# Nanobody variants against Defective in cullin neddylation protein

Target, Defective in cullin neddylation protein from asterids: MRKGNNKKGYSNPTSSSYSSASGRAVNEWEYYDQLYNTYANKSCGMIDPEGIERLCSDLQVAHTDVRILMLAWKMQAEKQGYFTLEEWRRGLKRLRADTIAKLKKALPELQQEVRRSTNILDFYTYAFKYCLTGMKKS

Starting nanobody, numbered sequentially along the chain: QVQLVETGGGLVQAGGSLRLSCATSGFTFIFNAMGWYRQAPGKERELVASINPRGSTDYADSVKGRFTISRDNAKNTISLEMNSLKPDDTAVYYCNIISFFGRENKNWGQGTQVTVSS

Co-folded model of the target and the binder:
């Protein structure tokens, strides 16, 4: 009964003590993050142009294929040639794609989504803005 | 699928001019940057001019002020206007795609020969 001196107090649990319990649901981001890490550059912590090229190879699309730009649109990626973990999580969760196989299957549906009259202008506006940030020789 | 067809090459005297053209298909042209490259005998292929989707351009120092790259988004073509040509400009000229992520397309066209005589 003694701890109740200020029972009105709110406790902010240090949440980090809630570990992955055996038999509980897996972290919803775990598989998305694992996939991200296969393409991310370890030096900068982001998927960079070389990582995007590897991703395109695994998806069996050319890195000039507009479907990859549509993927960037779904992520709302900002820097040309780079995907952050937050952008990746946002886009791939919306596509329900935490594996390359699922992501590959999602591409035709993404194309249809972009082609809808309610989305096509938004995609073009995004694409031109996204493509403004880069024209680097390699 | 991607097709790149270079035309407009030929034999020209030093100081002369040529206009190269590149017809493209099999990709969404308006979202990709494009480049003109050249390869002289015994040398590596080099980028000489590039243009982004909005029309911003960049040039190798060896051609600055003499070459002009342009794009026509309605026709899916790029052009290279070459003025004040020198014998050192003799090469096979190629166009190629620079993807939205800054990487060259791996497949090349046949190119077009430019020969500058003295």
């Amino acid at each position: 009964m003694r701890k109740g001196n200020n029972k009105k107090g709110y406790s902010n649990p240090t949440s980090s003590s809630y570990s992955s319990a055996s038999g509980r649901a897996v972290n919803e981001w775990e598989y998305y993050d694992q996939l991200y890490n296969t393409y991310a550059n370890k030096s900068c912590g982001m998927i960079d142009p070389e990582g995007i090229e590897r991703l395109c190879s695994d998806l069996q699309v050319a890195h000039t294929d507009v479907r990859i730009l549509m993927l960037a649109w779904k992520m709302q990626a900002e820097k040309q040639g780079y995907f952050t973990l937050e952008e990746w999580r946002r886009g791939l969760k919306r596509l329900r794609a935490d594996t390359i196989a699922k992501l590959k299957k999602a591409l035709p549906e993404l194309q249809q989504e972009v082609r809808r009259s309610t989305n096509i202008l938004d995609f073009y506006t995004y694409a031109f803005k996204y493509c403004l940030t880069g024209m680097k020789k390699s | 699928q991607v097709q790149l067809v270079e035309t407009g090459g030929g034999l020209v005297q030093a100081g002369g001019s040529l206009r190269l053209s590149c017809a493209t298909s099999g990709f969404t042209f308006i979202f990709n940057a494009m480049g003109w490259y050249r390869q002289a005998p015994g040398k590596e292929r080099e980028l000489v001019a590039s243009i982004n989707p909005r029309g911003s351009t960049d040039y190798a120092d060896s051609v600055k002020g003499r070459f002009t790259i342009s794009r026509d988004n309605a026709k899916n073509t790029i052009s290279l206007e070459m003025n004040s040509l020198k014998p050192d400009d003799t090469a096979v000229y190629y166009c190629n795609i620079i993807s939205f992520f800054g990487r060259e397309n791996k497949n090349w066209g046949q190119g077009t020969q430019v020969t500058v005589s003295s």

All structures here are predicted, and the binding outcomes are computed from them rather than measured.

## Ile57, Gln59 and His103

Say we give the binder isoleucine in place of Thr57, glutamine in place of Tyr59 and histidine in place of Arg103. Gain, loss, or no real change in predicted binding?

Prediction: No real change. Positions 57 and 59 make no steady contact before or after. In CDR3, His103 keeps target Pro49 and trades arginine's salt bridge to Glu53 for packing against His63, which may compensate. The starting design remains the parent, the best design so far.

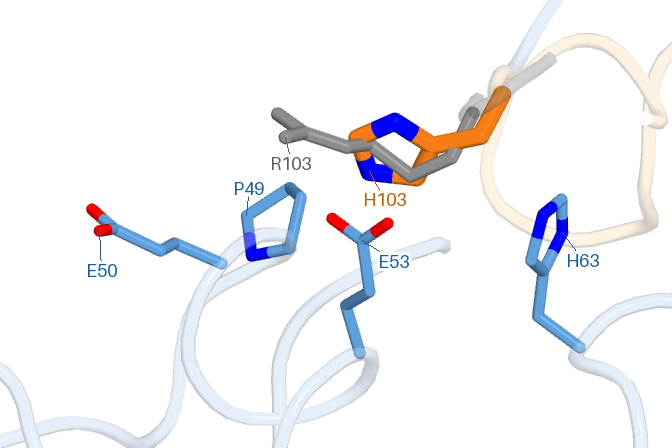
Histidine (orange) in place of Arg103 (gray), with target Pro49, Glu53 and His63 (blue). Dashes in these pictures mark polar contacts in a single prediction; the text follows the consensus of the predictions, so the two can differ.

## Pro31, Arg50 and Gln102

What is your verdict on proline in place of Phe31, arginine in place of Ser50 and glutamine in place of Gly102: a predicted help, a hindrance, or neither?

Prediction: A hindrance. The variant cannot be placed reliably on the target. The parent's Phe31, in CDR1, lies against target Val66, Leu69, Phe123, Tyr124, Ala127 and Phe128. Removing its ring from this hydrophobic patch is a plausible cause, though the other replacements may contribute.

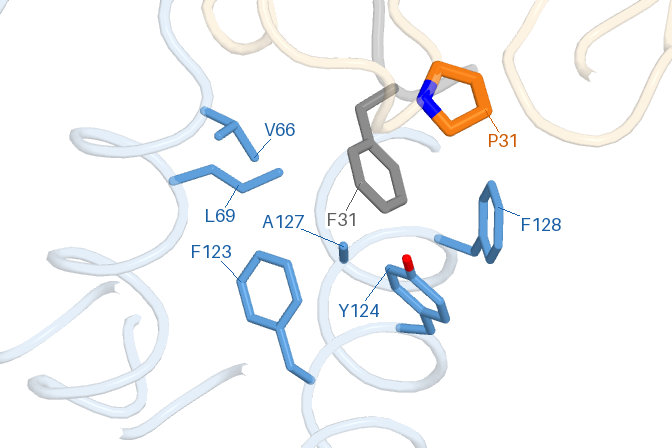
Proline in place of Phe31, with target Val66, Leu69, Phe123 and Tyr124.

## Ile56, Phe99 and Lys103

With isoleucine in place of Ser56, phenylalanine in place of Ser99 and lysine in place of Arg103, is the variant expected to bind less or more avidly than the parent?

Prediction: Far less avidly. No convincing complex emerges. The parent's small Ser99 hydrogen-bonds to target His63 and fits against Thr64. Phenylalanine cannot make that bond and may crowd the site, but its effect is not isolated.

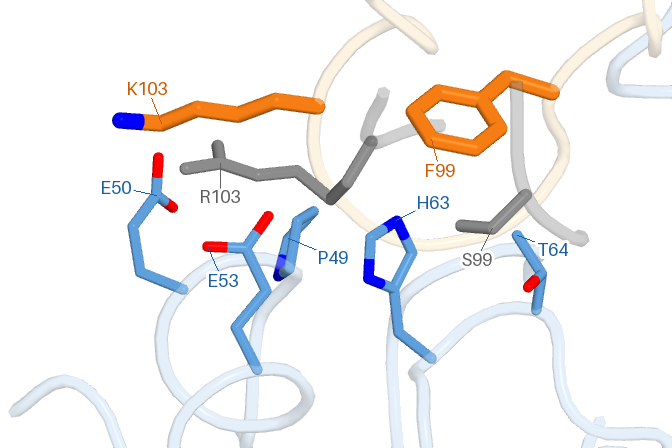
Phenylalanine in place of Ser99 and lysine in place of Arg103, with target Glu53, His63 and Thr64.

## Ile103

Say we engineer isoleucine in place of Arg103. Gain, loss, or no real change in predicted binding?

Prediction: A large gain. Arginine touched target Pro49 and formed a salt bridge with Glu53. Isoleucine packs against both and adds Ile52 and His63, while binder Lys106 takes over the salt bridge. A branched hydrophobic side chain apparently fits better, with the charge pairing preserved nearby. This variant becomes the parent.

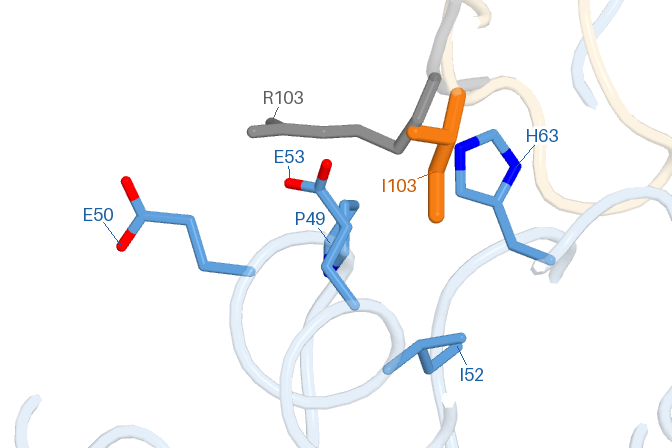
Isoleucine in place of Arg103, with target Pro49, Ile52, Glu53 and His63.

## Leu100

Would you expect leucine in place of Phe100 to be a help, a hindrance, or neither for binding?

Prediction: A hindrance. This CDR3 leucine keeps target Leu69 and Cys131 but loses the stretch from His63 to Val66 and a backbone hydrogen bond to Gln80. The binder's Ser99 packing and Lys106 salt bridge also go. In this parent, the larger ring seems to help seat the loop.

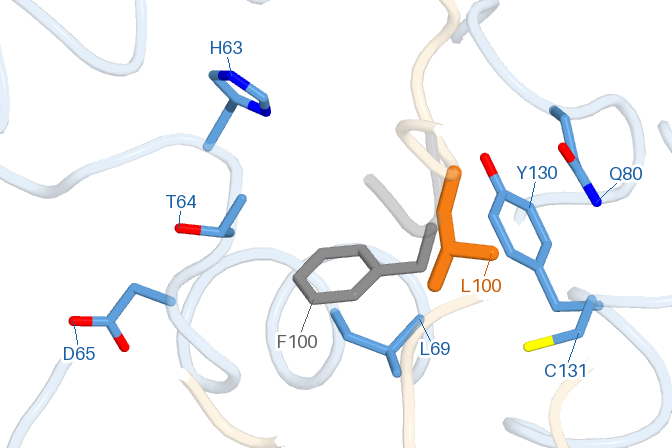
Leucine in place of Phe100, with target His63, Thr64, Leu69, Gln80 and Cys131.

## Ser31, Trp101 and Ser105

Is a variant with serine in place of Phe31, tryptophan in place of Phe101 and serine in place of Asn105 predicted to bind less or more avidly?

Prediction: Far less avidly. Its placement is uncertain. The parent's Phe101 nestles among target Ile52, Ile68, Gly81, Phe83 and Tyr130, where tryptophan may be too bulky. Serine also removes the binder's Phe31 ring, so the blame cannot be assigned to one replacement.

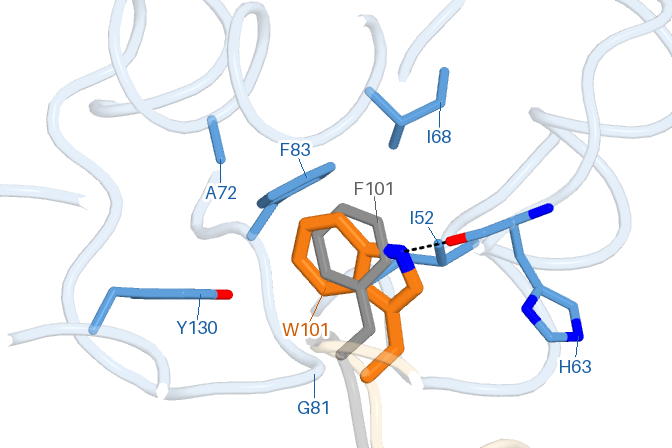
Tryptophan in place of Phe101, with target Ile52, Ile68, Phe83 and Tyr130.

## Phe54

Suppose the binder has phenylalanine in place of Arg54. Gain, loss, or no real change in modelled binding?

Prediction: Loss. The new CDR2 ring keeps arginine's contact with target Phe128 and adds Leu132. However, binder Pro53 leaves target Phe128, and binder Phe100 leaves target His63. Here those losses may outweigh the added hydrophobic packing.

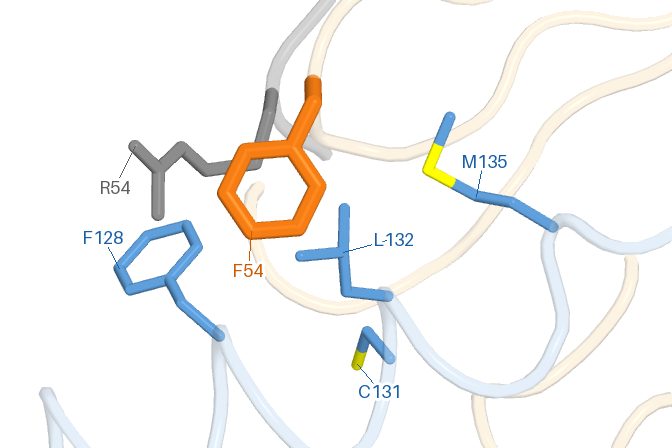
Phenylalanine in place of Arg54, with target Phe128 and Leu132.

## Ser31, Tyr53 and Leu97

Take serine in place of Phe31, tyrosine in place of Pro53 and leucine in place of Ile97: a predicted help, a hindrance, or neither?

Prediction: A major hindrance. Ser31 retains only Val66 of the target's hydrophobic patch, adding a backbone hydrogen bond there. The binder shifts, and its Tyr53 moves onto target Val66, Phe123 and Tyr124, whereas proline touched Phe128 and Cys131. Binder Leu97 still meets target Thor64. Tyrosine seems unable to make up for the missing ring in this combination.

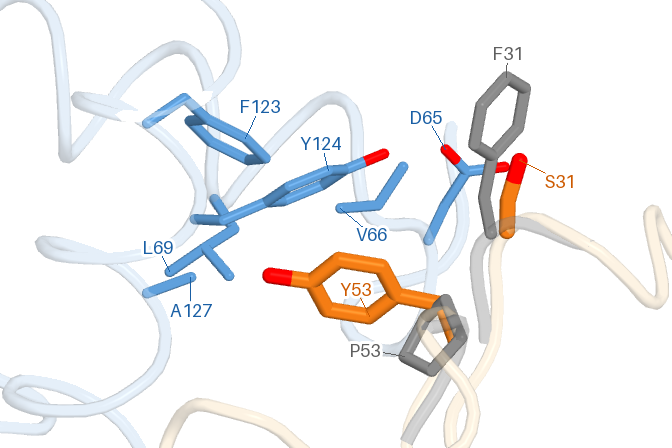
Serine in place of Phe31 and tyrosine in place of Pro53, the old binder overlaid on the new pose, with target Val66, Phe123 and Tyr124.

## Ile56

With only isoleucine in place of Ser56, is the variant expected to bind less or more avidly than the parent?

Prediction: About equally avidly. A hydrogen bond to target Ser138 gives way to packing against Lys137, and binder Glu104 gains a backbone hydrogen bond to target His63. The exchange appears even, and the parent stays.

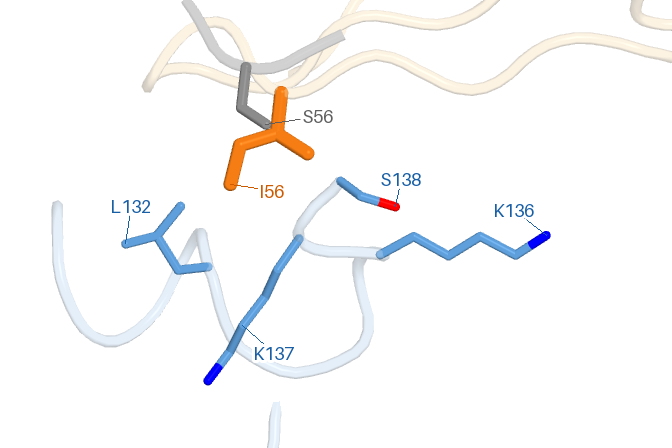
Isoleucine in place of Ser56, with target Lys137 and Ser138.

## Arg30

Say we put arginine in place of Ile30. Gain, loss, or no real change in predicted binding?

Prediction: Loss. In CDR1, Ile30 rests on target Phe128, whereas arginine hydrogen-bonds to Tyr124. Binder Phe100 also loses target His63. The polar contact probably fails to repay the hydrophobic packing that isoleucine supplies in this parent.

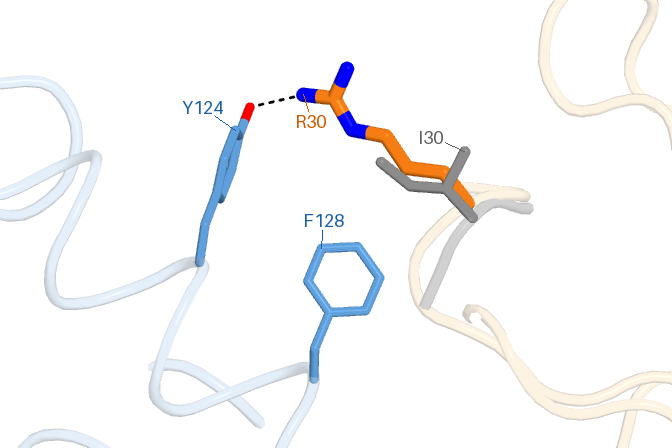
Arginine in place of Ile30, with target Tyr124 and Phe128.

## Ile31, Leu99 and Ser101

What is your verdict on isoleucine in place of Phe31, leucine in place of Ser99 and serine in place of Phe101: a predicted help, a hindrance, or neither?

Prediction: A severe hindrance. No dependable arrangement with the target is found. The binder gives up both well-packed rings and the hydroxyl at position 99, beside target His63. Any of these losses could matter.

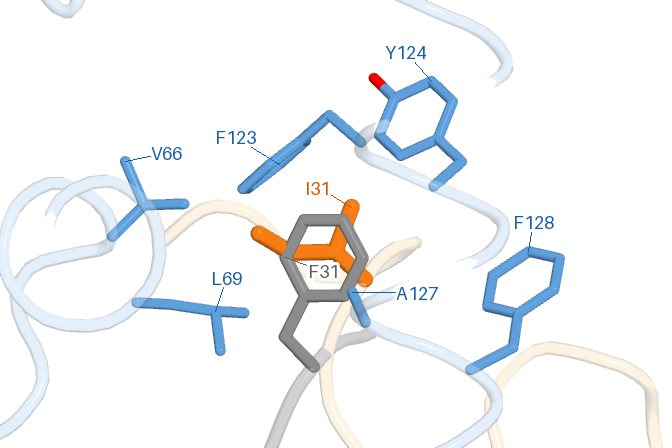
Isoleucine in place of Phe31, with target Val66, Leu69, Phe123 and Phe128.

## Pro103

Is the variant with proline in place of Ile103 predicted to bind less or more avidly?

Prediction: Far less avidly. The complex cannot be modelled with confidence. Proline restricts the backbone and lacks an amide hydrogen, so it may distort CDR3 as well as forfeit isoleucine's fit against target Pro49, Ile52, Glu53 and His63.

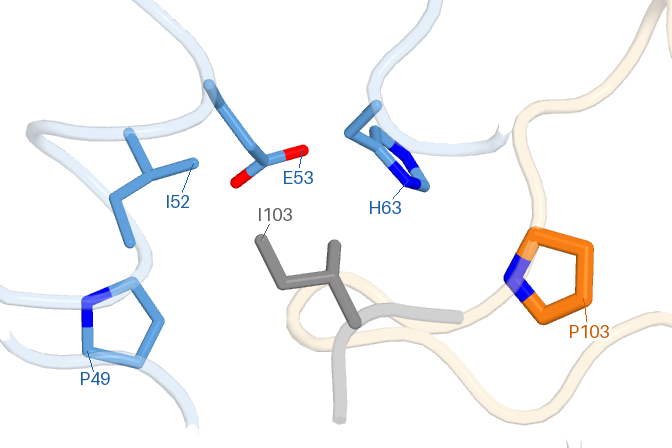
Proline in place of Ile103, overlaid on the parent's pose, with target Pro49, Ile52, Glu53 and His63.

## Phe54, Ile56 and Leu100

Say we combine phenylalanine in place of Arg54, isoleucine in place of Ser56 and leucine in place of Phe100. Gain, loss, or no real change in predicted binding?

Prediction: Gain. The binder settles differently. Its Phe54 covers target Ala127, Phe128 and Cys131, where arginine met only Phe128, and position 56 leaves target Ser138 for Phe128 and Leu132. Leu100 keeps just target Leu69 and Cys131, but binder Asn32 now hydrogen-bonds to the backbone of target Thor64, and binder Phe101 reaches Leu69. Binder Phe31 releases target Ala127 and Phe128.

None of these replacements helps alone, so they probably cooperate, letting a more hydrophobic CDR2 lie along the target helix. All three pass into the new parent.

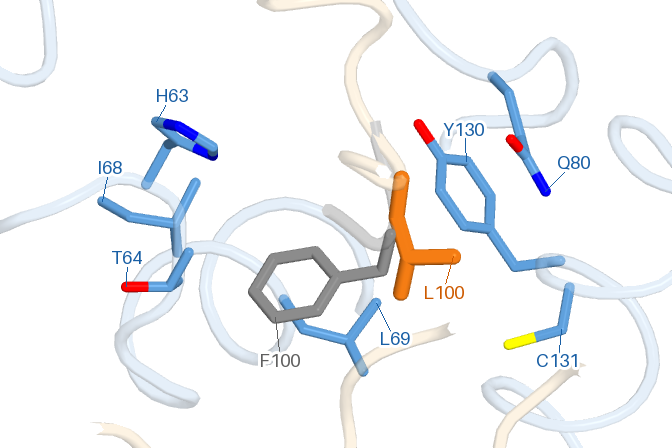
Leucine in place of Phe100, with target Thr64, Leu69 and Cys131.

## Ser58

Would you expect serine in place of Asp58 to be a help, a hindrance, or neither for binding?

Prediction: Neither, really. Aspartate only grazes target Met135 through Ser138, and serine just brushes Met135. The negative charge seems to matter little despite the nearby target lysines. The parent keeps Asp58.

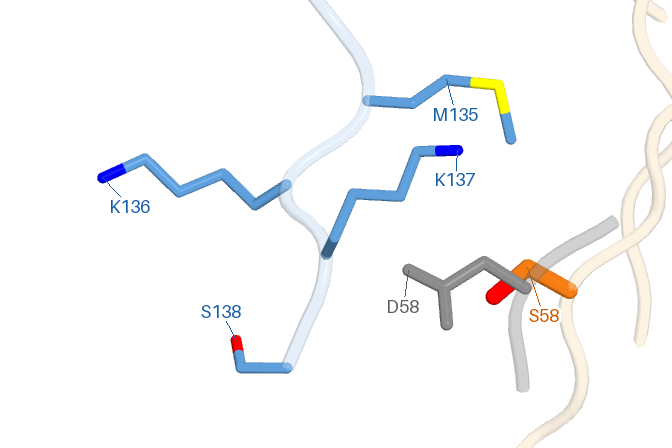
Serine in place of Asp58, with target Met135, Lys136, Lys137 and Ser138.

## Arg30 in the current parent

With arginine in place of Ile30 now, is the variant predicted to bind less or more avidly than its parent?

Prediction: More avidly. In this parent Ile30 has no steady contact, so there is probably little packing to sacrifice. Arginine only skims target Tyr124, which hardly explains the gain. The benefit may be indirect: binder Thr28 gains a backbone-to-backbone hydrogen bond with target Thr64, and binder Phe31 regains target Ala127. Arg30 is kept.

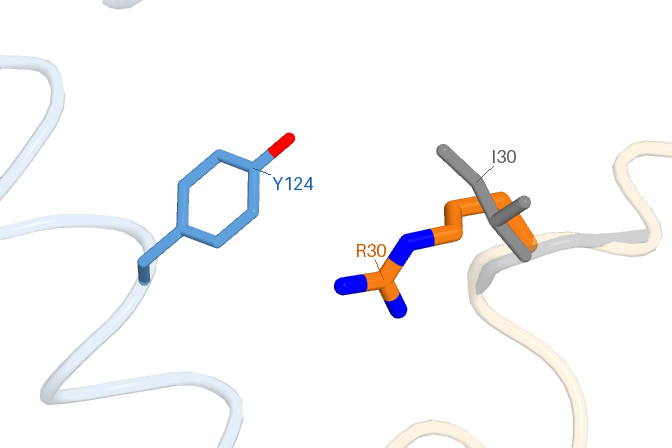
Arginine in place of Ile30, with target Tyr124.

## The design with Arg30, Phe54, Ile56, Leu100 and Ile103

The best design overall, predicted to bind far better than the start: QVQLVETGGGLVQAGGSLRLSCATSGFTFRFNAMGWYRQAPGKERELVASINPFGITDYADSVKGRFTISRDNAKNTISLEMNSLKPDDTAVYYCNIISLFGIENKNWGQGTQVTVSS

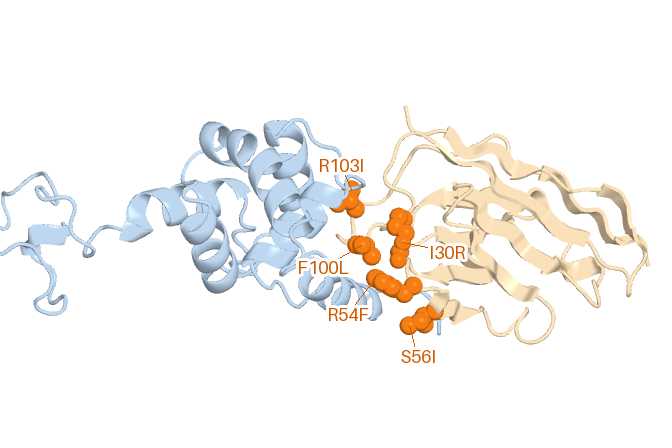
The whole final complex, with the target pale blue, the binder pale orange and side chains that differ from the start as orange spheres.

## What this target wants

The predictions favor a largely hydrophobic interface. Binder Phe31 sits against target Val66, Leu69, Phe123 and Tyr124, and binder Phe101 against target Ile52, Ile68, Leu69 and Tyr130. Branched, nonpolar isoleucine at binder position 103 gives the clearest single gain. The binder's Phe54, Ile56 and Leu100 are favored as a set, around target Leu69, Phe128, Cys131 and Leu132.

Hydrogen bonds from binder Thr28, Asn32 and Ser99 hold the target between His63 and Val66. Binder Arg30 is favored only once isoleucine there has lost its packing, while positions 57 to 59 appear tolerant.

The predictions argue against proline at 103. They also disfavor replacing Phe31 or Phe101 and enlarging Ser99, although that evidence comes only from combined replacements.